# Designing a Minibinder for an ASCH Domain

## The target and its site

The target is an ASCH domain-containing protein; the sequence below may be one domain of it. ASCH domains are small folds thought to bind RNA.

Target sequence: MPILGFTVFKNEILNGEKRQTIRKARKIPIKVGDTLYLHWKLRTKQCELLKVVKCTEAIRLRYSDFCDDEDIARRDGFENAVQMKEWFEKRYAPKPDDLFDVIRW

The site combines strand residues (Ile3, Phe6, Arg23, His39), loops (Met1, Pro2, Arg26, Lys27, Leu42 to Lys45) and a helix carrying Trp87, Arg91 and Tyr92. It is rich in positive charge, with greasy patches between.

The binder is an 82-residue minibinder with four helices. Helix 1, helix 2 and the loops beside them make most of the contacts.

Starting binder sequence: QNEEEDRYAEQFLLQAVLAGDYEAAIDKEPFESEEELIRTLKRNIRVTKRLIKRNKGNPELVERYKILLKYMQDELEKRENQ

Predicted complex (target, then binder):
């Protein structure tokens, strides 16, 4: 039962506008049908459970496969791919071949 | 030593072992900075060691905490060697 923490787009998760997250590839992949525990600020004092959902898609992509994808960016809660790319570069400094999982619910 | 933060750490660590999701303990996503992530890893390692001692009457739970501890120790080592 994967536990996923969030620091952005809290309201969009709660109102159903955001139904996707992108994470560095796990050793044990999240798969379709998994129950996902979506937590605000996991591992902090401000932690709260936002939703319990079922995984409907799990797609493993290279960073270069998605970093300029406008649809993936908007699904993730960003305004556009440029905004998403800036966010990922700042947090992960990813190489083009680095593997990420696109998780949808 | 912040006892309130240790109690939050214990709650999360128990949730992770009961859910069988050890990778939740090393995910960067919830943290704004590398320094905050490293500080949290160190706290959770210390607290997990304490939980192992406290629960030695429950070997299955202890084994799960040991797995979780390994994930966090490996992640901390990786980040401190960068």
């Amino acid at each position: 039962m994967p536990i996923l923490g969030f620091t952005v787009f809290k309201n969009e998760i709660l109102n159903g506008e955001k139904r996707q997250t992108i994470r560095k590839a796990r050793k044990i992949p999240i798969k379709v049908g998994d129950t996902l525990y979506l937590h605000w600020k996991l591992r902090t004092k401000q932690c709260e459970l936002l939703k319990v959902v079922k995984c409907t898609e799990a797609i493993r992509l290279r960073y270069s496969d998605f970093c300029d994808d406008e649809d993936i960016a908007r699904r993730d809660g960003f305004e556009n791919a440029v905004q998403m790319k800036e966010w990922f570069e700042k947090r992960y400094a990813p190489k083009p071949d680095d593997l990420f999982d696109v998780i949808r619910w | 030593q912040n006892e309130e933060e240790d109690r939050y750490a214990e709650q999360f660590l128990l949730q992770a072992v009961l859910a069988g999701d050890y990778e939740a303990a090393i995910d960067k996503e919830p943290f704004e900075s590398e320094e905050e992530l490293i500080r949290t890893l160190k706290r959770n390692i210390r607290v997990t060691k304490r939980l192992i001692k406290r629960n030695k009457g429950n070997p299955e739970l202890v084994e799960r905490y040991k797995i979780l501890l390994k994930y966090m120790q490996d992640e901390l080592e990786k980040r401190e060697n960068q």

Nothing here was measured in a laboratory: the structures and the binding effects are all computed predictions. Each design is compared with the parent, the best design so far.

## The loops on either side of helix 2

Q: In the loop after helix 2, the binder's Asp27 forms a salt bridge with the target's Arg23. Nearby, Phe31 lies against Arg43, and its backbone hydrogen-bonds to Arg91. What do Asp27Lys and Phe31Ile do together?

A: The design is predicted to bind far worse, so the parent stays. Lys27 loses the salt bridge, and Ile31 still touches Arg43 but loses the bond to Arg91. A likely reason is that a positive lysine cannot pair with a positive arginine.

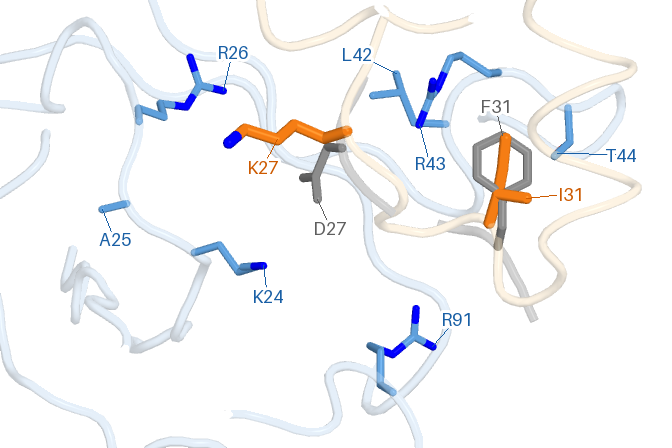
Close-up of Asp27Lys and Phe31Ile near the target's Arg26, Arg43 and Arg91, with old side chains gray, new ones orange and target residues blue. These views use one predicted model apiece and draw its polar contacts as dashes; only those that persist from model to model count as bonds in the text.

Q: Asp21, in the loop before helix 2, reaches Pro2 and Ile3 and forms a salt bridge with the target's Arg26. Ala24, on helix 2, rests on Ile3, and its backbone bonds to Arg43. What happens with Asp21Asn and Ala24Lys?

A: This ranks far worse, and the parent is kept. The model gives no reliable placement, so there are no new contacts to read. Asparagine has no charge to offer Arg26, and lysine is bulky and positive where alanine was small; either may contribute.

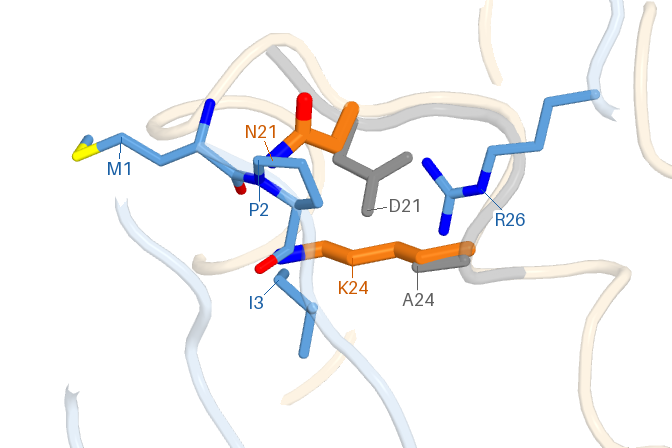
Close-up of Asp21Asn and Ala24Lys, laid onto the parent's pose, near the target's Met1, Pro2, Ile3 and Arg26.

Q: Glu4, on helix 1, only grazes the target's Lys45. Phe31 still lies against Arg43. How does the parent respond to Glu4Ser and Phe31Trp?

A: The design is expected to be a weaker binder, and it is not carried forward. Trp31 moves onto the target's Thr7 and Lys41, and its backbone bond to Arg91 is gone. Asp27 now pairs with Arg26 instead of Arg23, while Glu29 gains a salt bridge with Arg43. The larger ring may simply not fit where phenylalanine did.

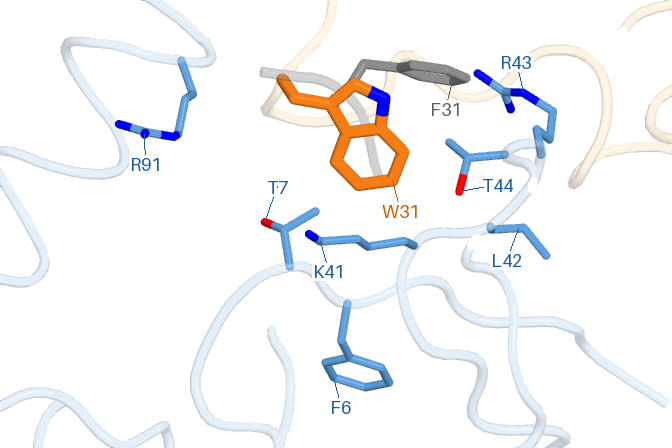
Close-up of Phe31Trp near the target's Thr7, Lys41, Arg43 and Arg91.

## Helix 1 and its neighbours

Q: Gln15, on helix 1, touches the target's Ile3 and hydrogen-bonds to His39. Asn44, on helix 3, makes slight contact with Arg43. What do Gln15Leu and Asn44Glu do?

A: This design is predicted to bind far better and becomes the new parent. Leu15 covers Ile3 and His39, and Glu44 forms a salt bridge with Arg43. Greasy contact at one position and opposite charge at the other both suit the site, but the pair cannot be separated.

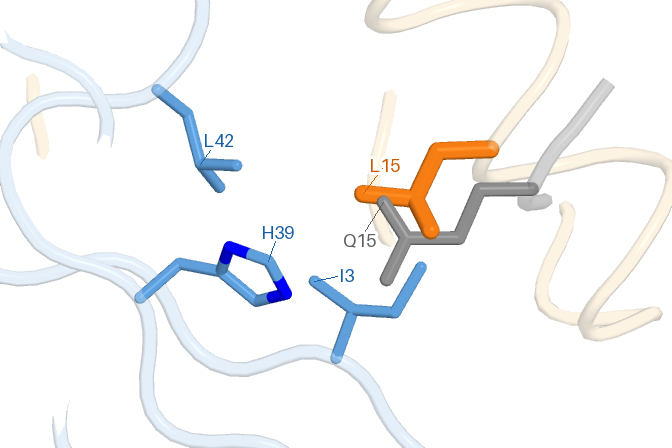
Close-up of Gln15Leu near the target's Ile3, His39 and Leu42.

Q: Ala16, beside Leu15, has only light contact with the target's Ile3. Ala25, on helix 2, uses its backbone to bond to Arg43. Can the new parent take Ala16Leu and Ala25Asn?

A: The pair is predicted to be highly damaging, and the parent stands. No dependable pose emerges. Both new side chains are larger than alanine, so crowding is a plausible cause.

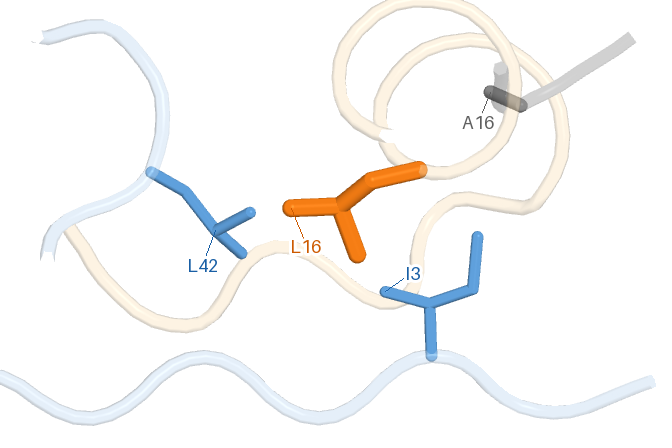
Close-up of Ala16Leu near the target's Ile3 and Leu42.

Q: Glu23, on helix 2, lies on the target's Arg26 and Lys27, and its side chain hydrogen-bonds to the backbone of Lys27 and Ile28. Glu29, in the next loop, touches Trp87 and forms a salt bridge with Arg23. What follows from Glu23Ala and Glu29Ile?

A: The modelled interaction gets far weaker, so the parent remains. The binder settles in a different pose, and neither new residue holds a lasting contact. Two negative side chains have left a positive surface, which probably costs binding.

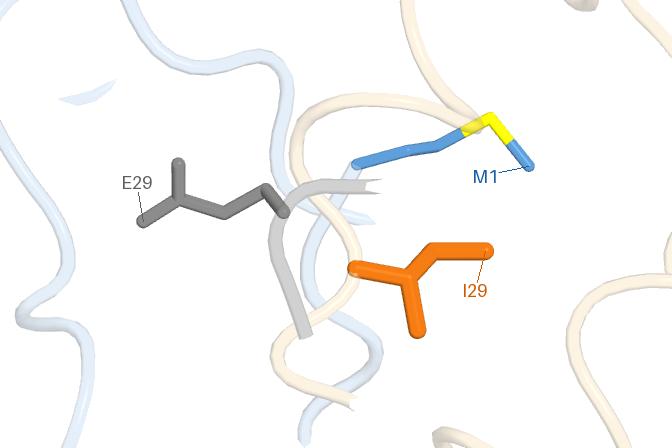
Close-up of Glu29Ile near the target's Met1, with the old binder laid onto the new pose.

Q: Tyr8, on helix 1, lies across the target's Arg43, Thr44 and Lys45. Tyr71, on helix 4, lightly meets Lys27 and Ile28. What do Tyr8Phe and Tyr71His change?

A: The design ranks far worse and is set aside. The binder moves, leaving Phe8 against the target's His39 and His71 just brushing Met1. Phe8 lacks tyrosine's hydroxyl, but the parent shows no hydrogen bond there, so the contacts don't explain the size of the loss.

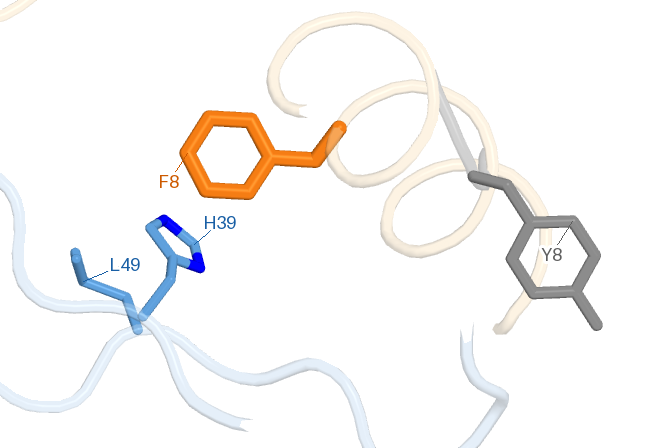
Close-up of Tyr8Phe near the target's His39 and Leu49, with the old binder laid onto the new pose.

## From the Glu29 loop to helix 3

Q: Glu29 still pairs with the target's Arg23 and touches Trp87. Glu32, in the same loop, forms a salt bridge with Arg91. What if they become Glu29Asp and Glu32Phe?

A: The pair is predicted to be tolerated, with binding about the same, so the parent is kept. Asp29 keeps the salt bridge with Arg23 and adds hydrogen bonds to Arg91 and Tyr92. Phe32 only skims Arg91. Keeping a negative charge at 29 may offset the lost salt bridge at 32.

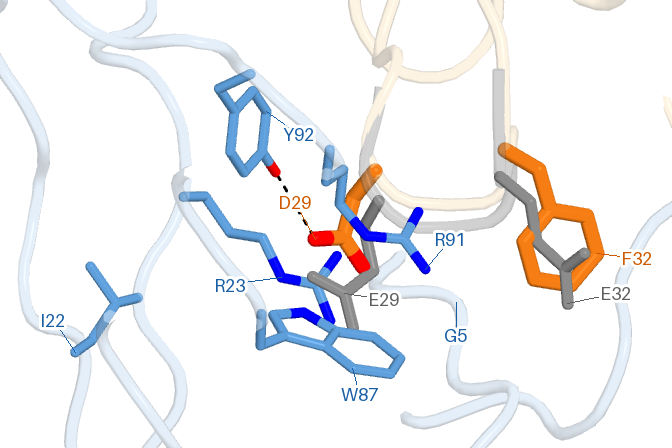
Close-up of Glu29Asp and Glu32Phe near the target's Arg23, Trp87, Arg91 and Tyr92.

Q: In this parent, Ala24 sits lightly among the target's Ile3, Arg26 and Arg43, while Glu29 pairs with Arg23. How do Ala24Gly and Glu29Lys fare?

A: This is expected to be a far weaker binder, and the parent is unchanged. The model cannot place it with confidence. Lys29 would put positive charge near Arg23, a likely source of repulsion.

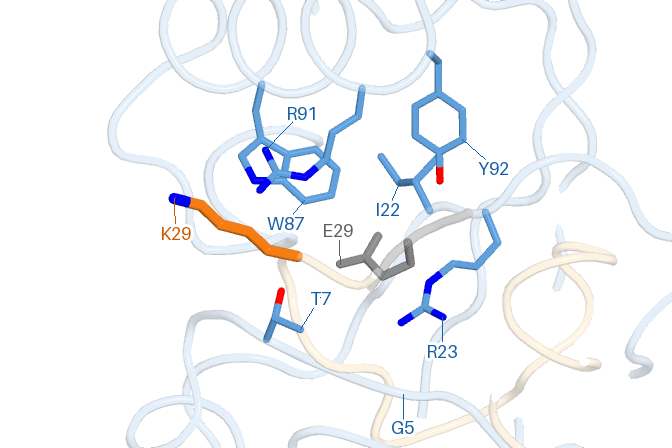
Close-up of Glu29Lys, laid onto the parent's pose, near the target's Arg23, Trp87 and Arg91.

Q: Leu15 covers the target's Ile3 and His39, and Glu44 pairs with Arg43. What do Leu15Met and Glu44Arg do?

A: The design is predicted to bind far worse and goes no further. Met15 keeps both of leucine's contacts, but Arg44 merely grazes Arg43, and Tyr8 and Phe12 lose their hold on that residue. Like charges at 44 and 43 are the likelier problem, though the two substitutions were not tested apart.

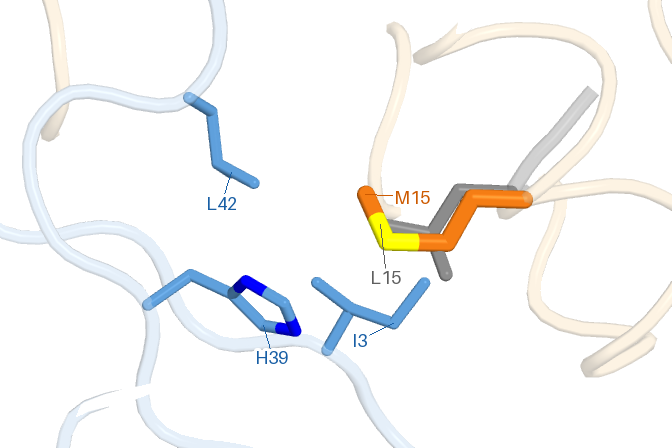
Close-up of Leu15Met near the target's Ile3, His39 and Leu42.

Q: Phe12, on helix 1, sits on the target's Leu42 and Arg43, the latter also paired with Glu44. What is the effect of Phe12Tyr with Glu44Asn?

A: The modelled interaction is far weaker, and the parent holds. There is no trustworthy pose to inspect. Asparagine cannot supply the charge that glutamate offers Arg43, which may account for part of the loss.

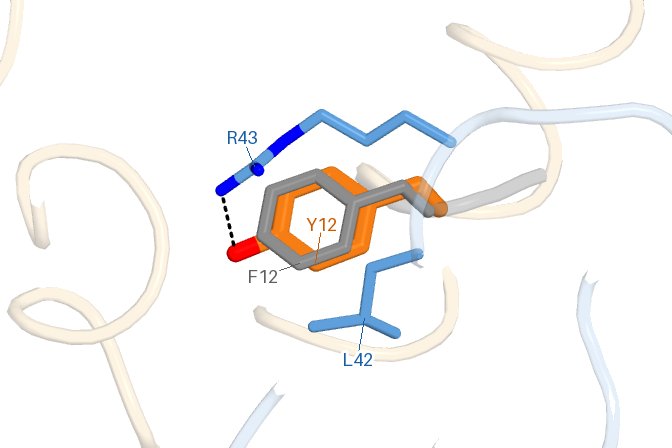
Close-up of Phe12Tyr near the target's Leu42 and Arg43.

Q: Pro30, in the loop after helix 2, lightly touches the target's Thr7 and Arg43. What if Pro30Ser is combined with Ala24Gly?

A: The pair is predicted to be very damaging, so the parent is retained. Gly24 and Ser30 still make light contacts, but Leu15 loses His39 and Glu32 loses its salt bridge with Arg91. Glycine tends to loosen a helix, which may contribute.

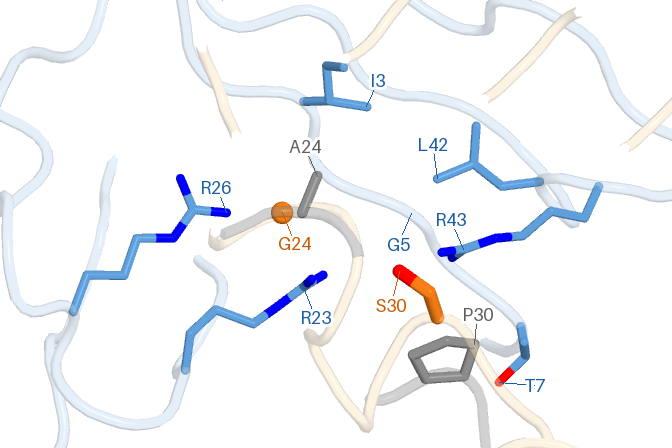
Close-up of Pro30Ser and Ala24Gly near the target's Ile3, Thr7, Arg26 and Arg43.

## Around the target's Arg43

Q: Pro30 still lies close to Arg43, and Tyr71 makes slight contact with the target's Lys27 and Ile28. What do Pro30Asp and Tyr71Phe do?

A: The design ranks better and becomes the parent. Asp30 forms a salt bridge with Arg43, while Phe71 has no lasting contact. Phe31's backbone bonds to Arg91, although Glu32 loses its salt bridge there. The new charge pair is the likeliest reason.

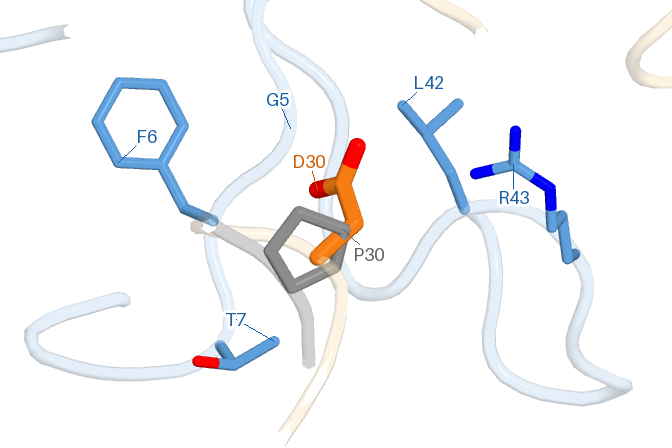
Close-up of Pro30Asp near the target's Thr7, Leu42 and Arg43.

Q: Thr40, on helix 3, touches the target's Arg43. Lys78, on helix 4, sits near Lys27, which has the same charge. What do Thr40Glu and Lys78Tyr do?

A: Predicted binding is about the same, and the parent stays. Glu40 touches Arg43 as threonine did, without a salt bridge, and Tyr78 makes no lasting contact. With Asp30 and Glu44 already paired to Arg43, another negative charge may add little.

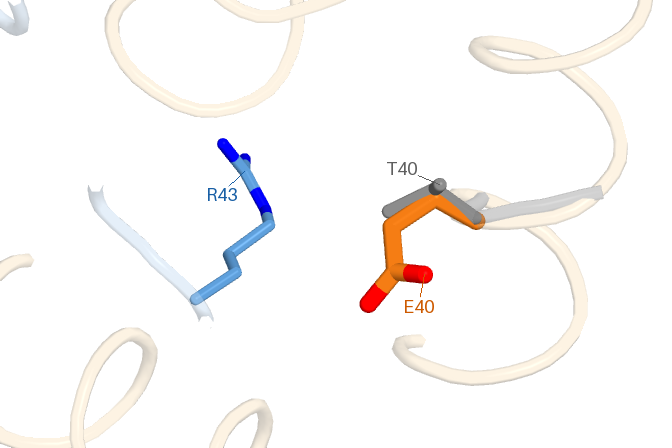
Close-up of Thr40Glu near the target's Arg43.

Q: Phe12 rests on Leu42 and Arg43, and Glu44 pairs with Arg43. What happens with Phe12Met and Glu44Leu?

A: This ranks far worse and is not adopted. Met12 keeps phenylalanine's contacts, and Leu44 touches Arg43 but cannot form a salt bridge. That lost charge pair is a plausible cause, as is the loss of an aromatic ring at 12.

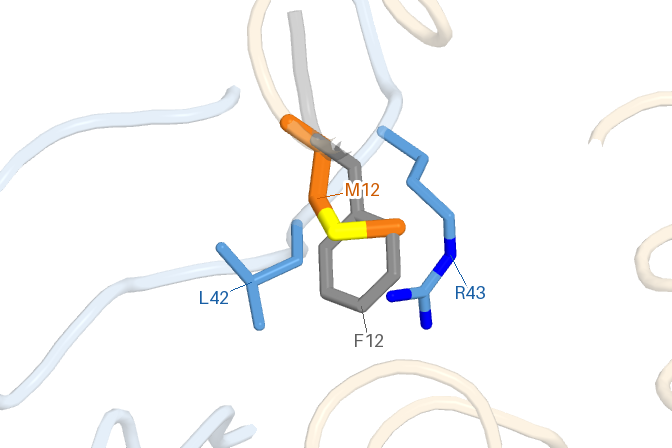
Close-up of Phe12Met near the target's Leu42 and Arg43.

Q: Tyr8 spans the target's Arg43, Thr44 and Lys45, while Asp21 pairs with Arg26 and its side chain bonds to the backbone of Ile3. What do Tyr8Ala and Asp21Trp do?

A: The design is predicted to bind far worse, leaving the parent in place. Ala8 reaches only Thr44. Trp21 lies on Ile3 and Arg26 but has no charge to pair with. Ala19 also loses its backbone bond to Met1. Lost reach at 8 and lost charge at 21 could both matter.

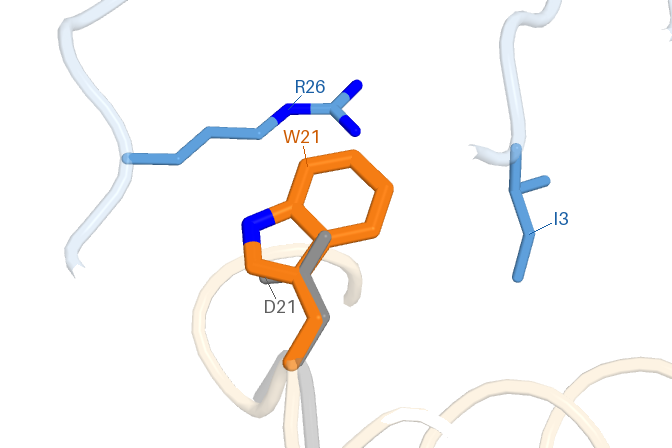
Close-up of Asp21Trp near the target's Ile3 and Arg26, with the old binder laid onto the new pose.

The best design is therefore the parent carrying Gln15Leu, Asn44Glu, Pro30Asp and Tyr71Phe. It is predicted to bind far better than the starting design.

Final binder sequence: QNEEEDRYAEQFLLLAVLAGDYEAAIDKEDFESEEELIRTLKREIRVTKRLIKRNKGNPELVERYKILLKFMQDELEKRENQ

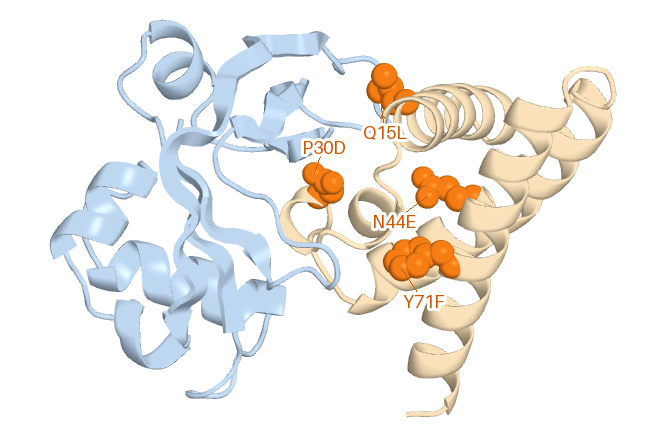
The whole final complex, with the target pale blue, the binder pale orange and the side chains that differ from the start shown as orange spheres.

## What this target wants from a binder

The predictions favor negative side chains facing the target's positive ones: Asp21 toward Arg26, Asp27 toward Arg23, and Asp30 and Glu44 toward Arg43. At 29, aspartate is tolerated in place of glutamate, while the designs with isoleucine or lysine rank far worse. Glu23 also appears useful, though it was changed only alongside Glu29.

Helix 1 favors a greasy residue at 15, over Ile3 and His39, and aromatic ones at 8 and 12. Phe31 appears to suit its loop better than isoleucine or tryptophan. Small alanines at 16, 24 and 25 look best left alone.

What to avoid is positive charge facing Arg23 or Arg43, and the loss of negative charge at 21 or 44. More negative charge is not always better, as Thr40Glu suggests. Because every design here changed two residues at once, these position-by-position lessons remain inferences.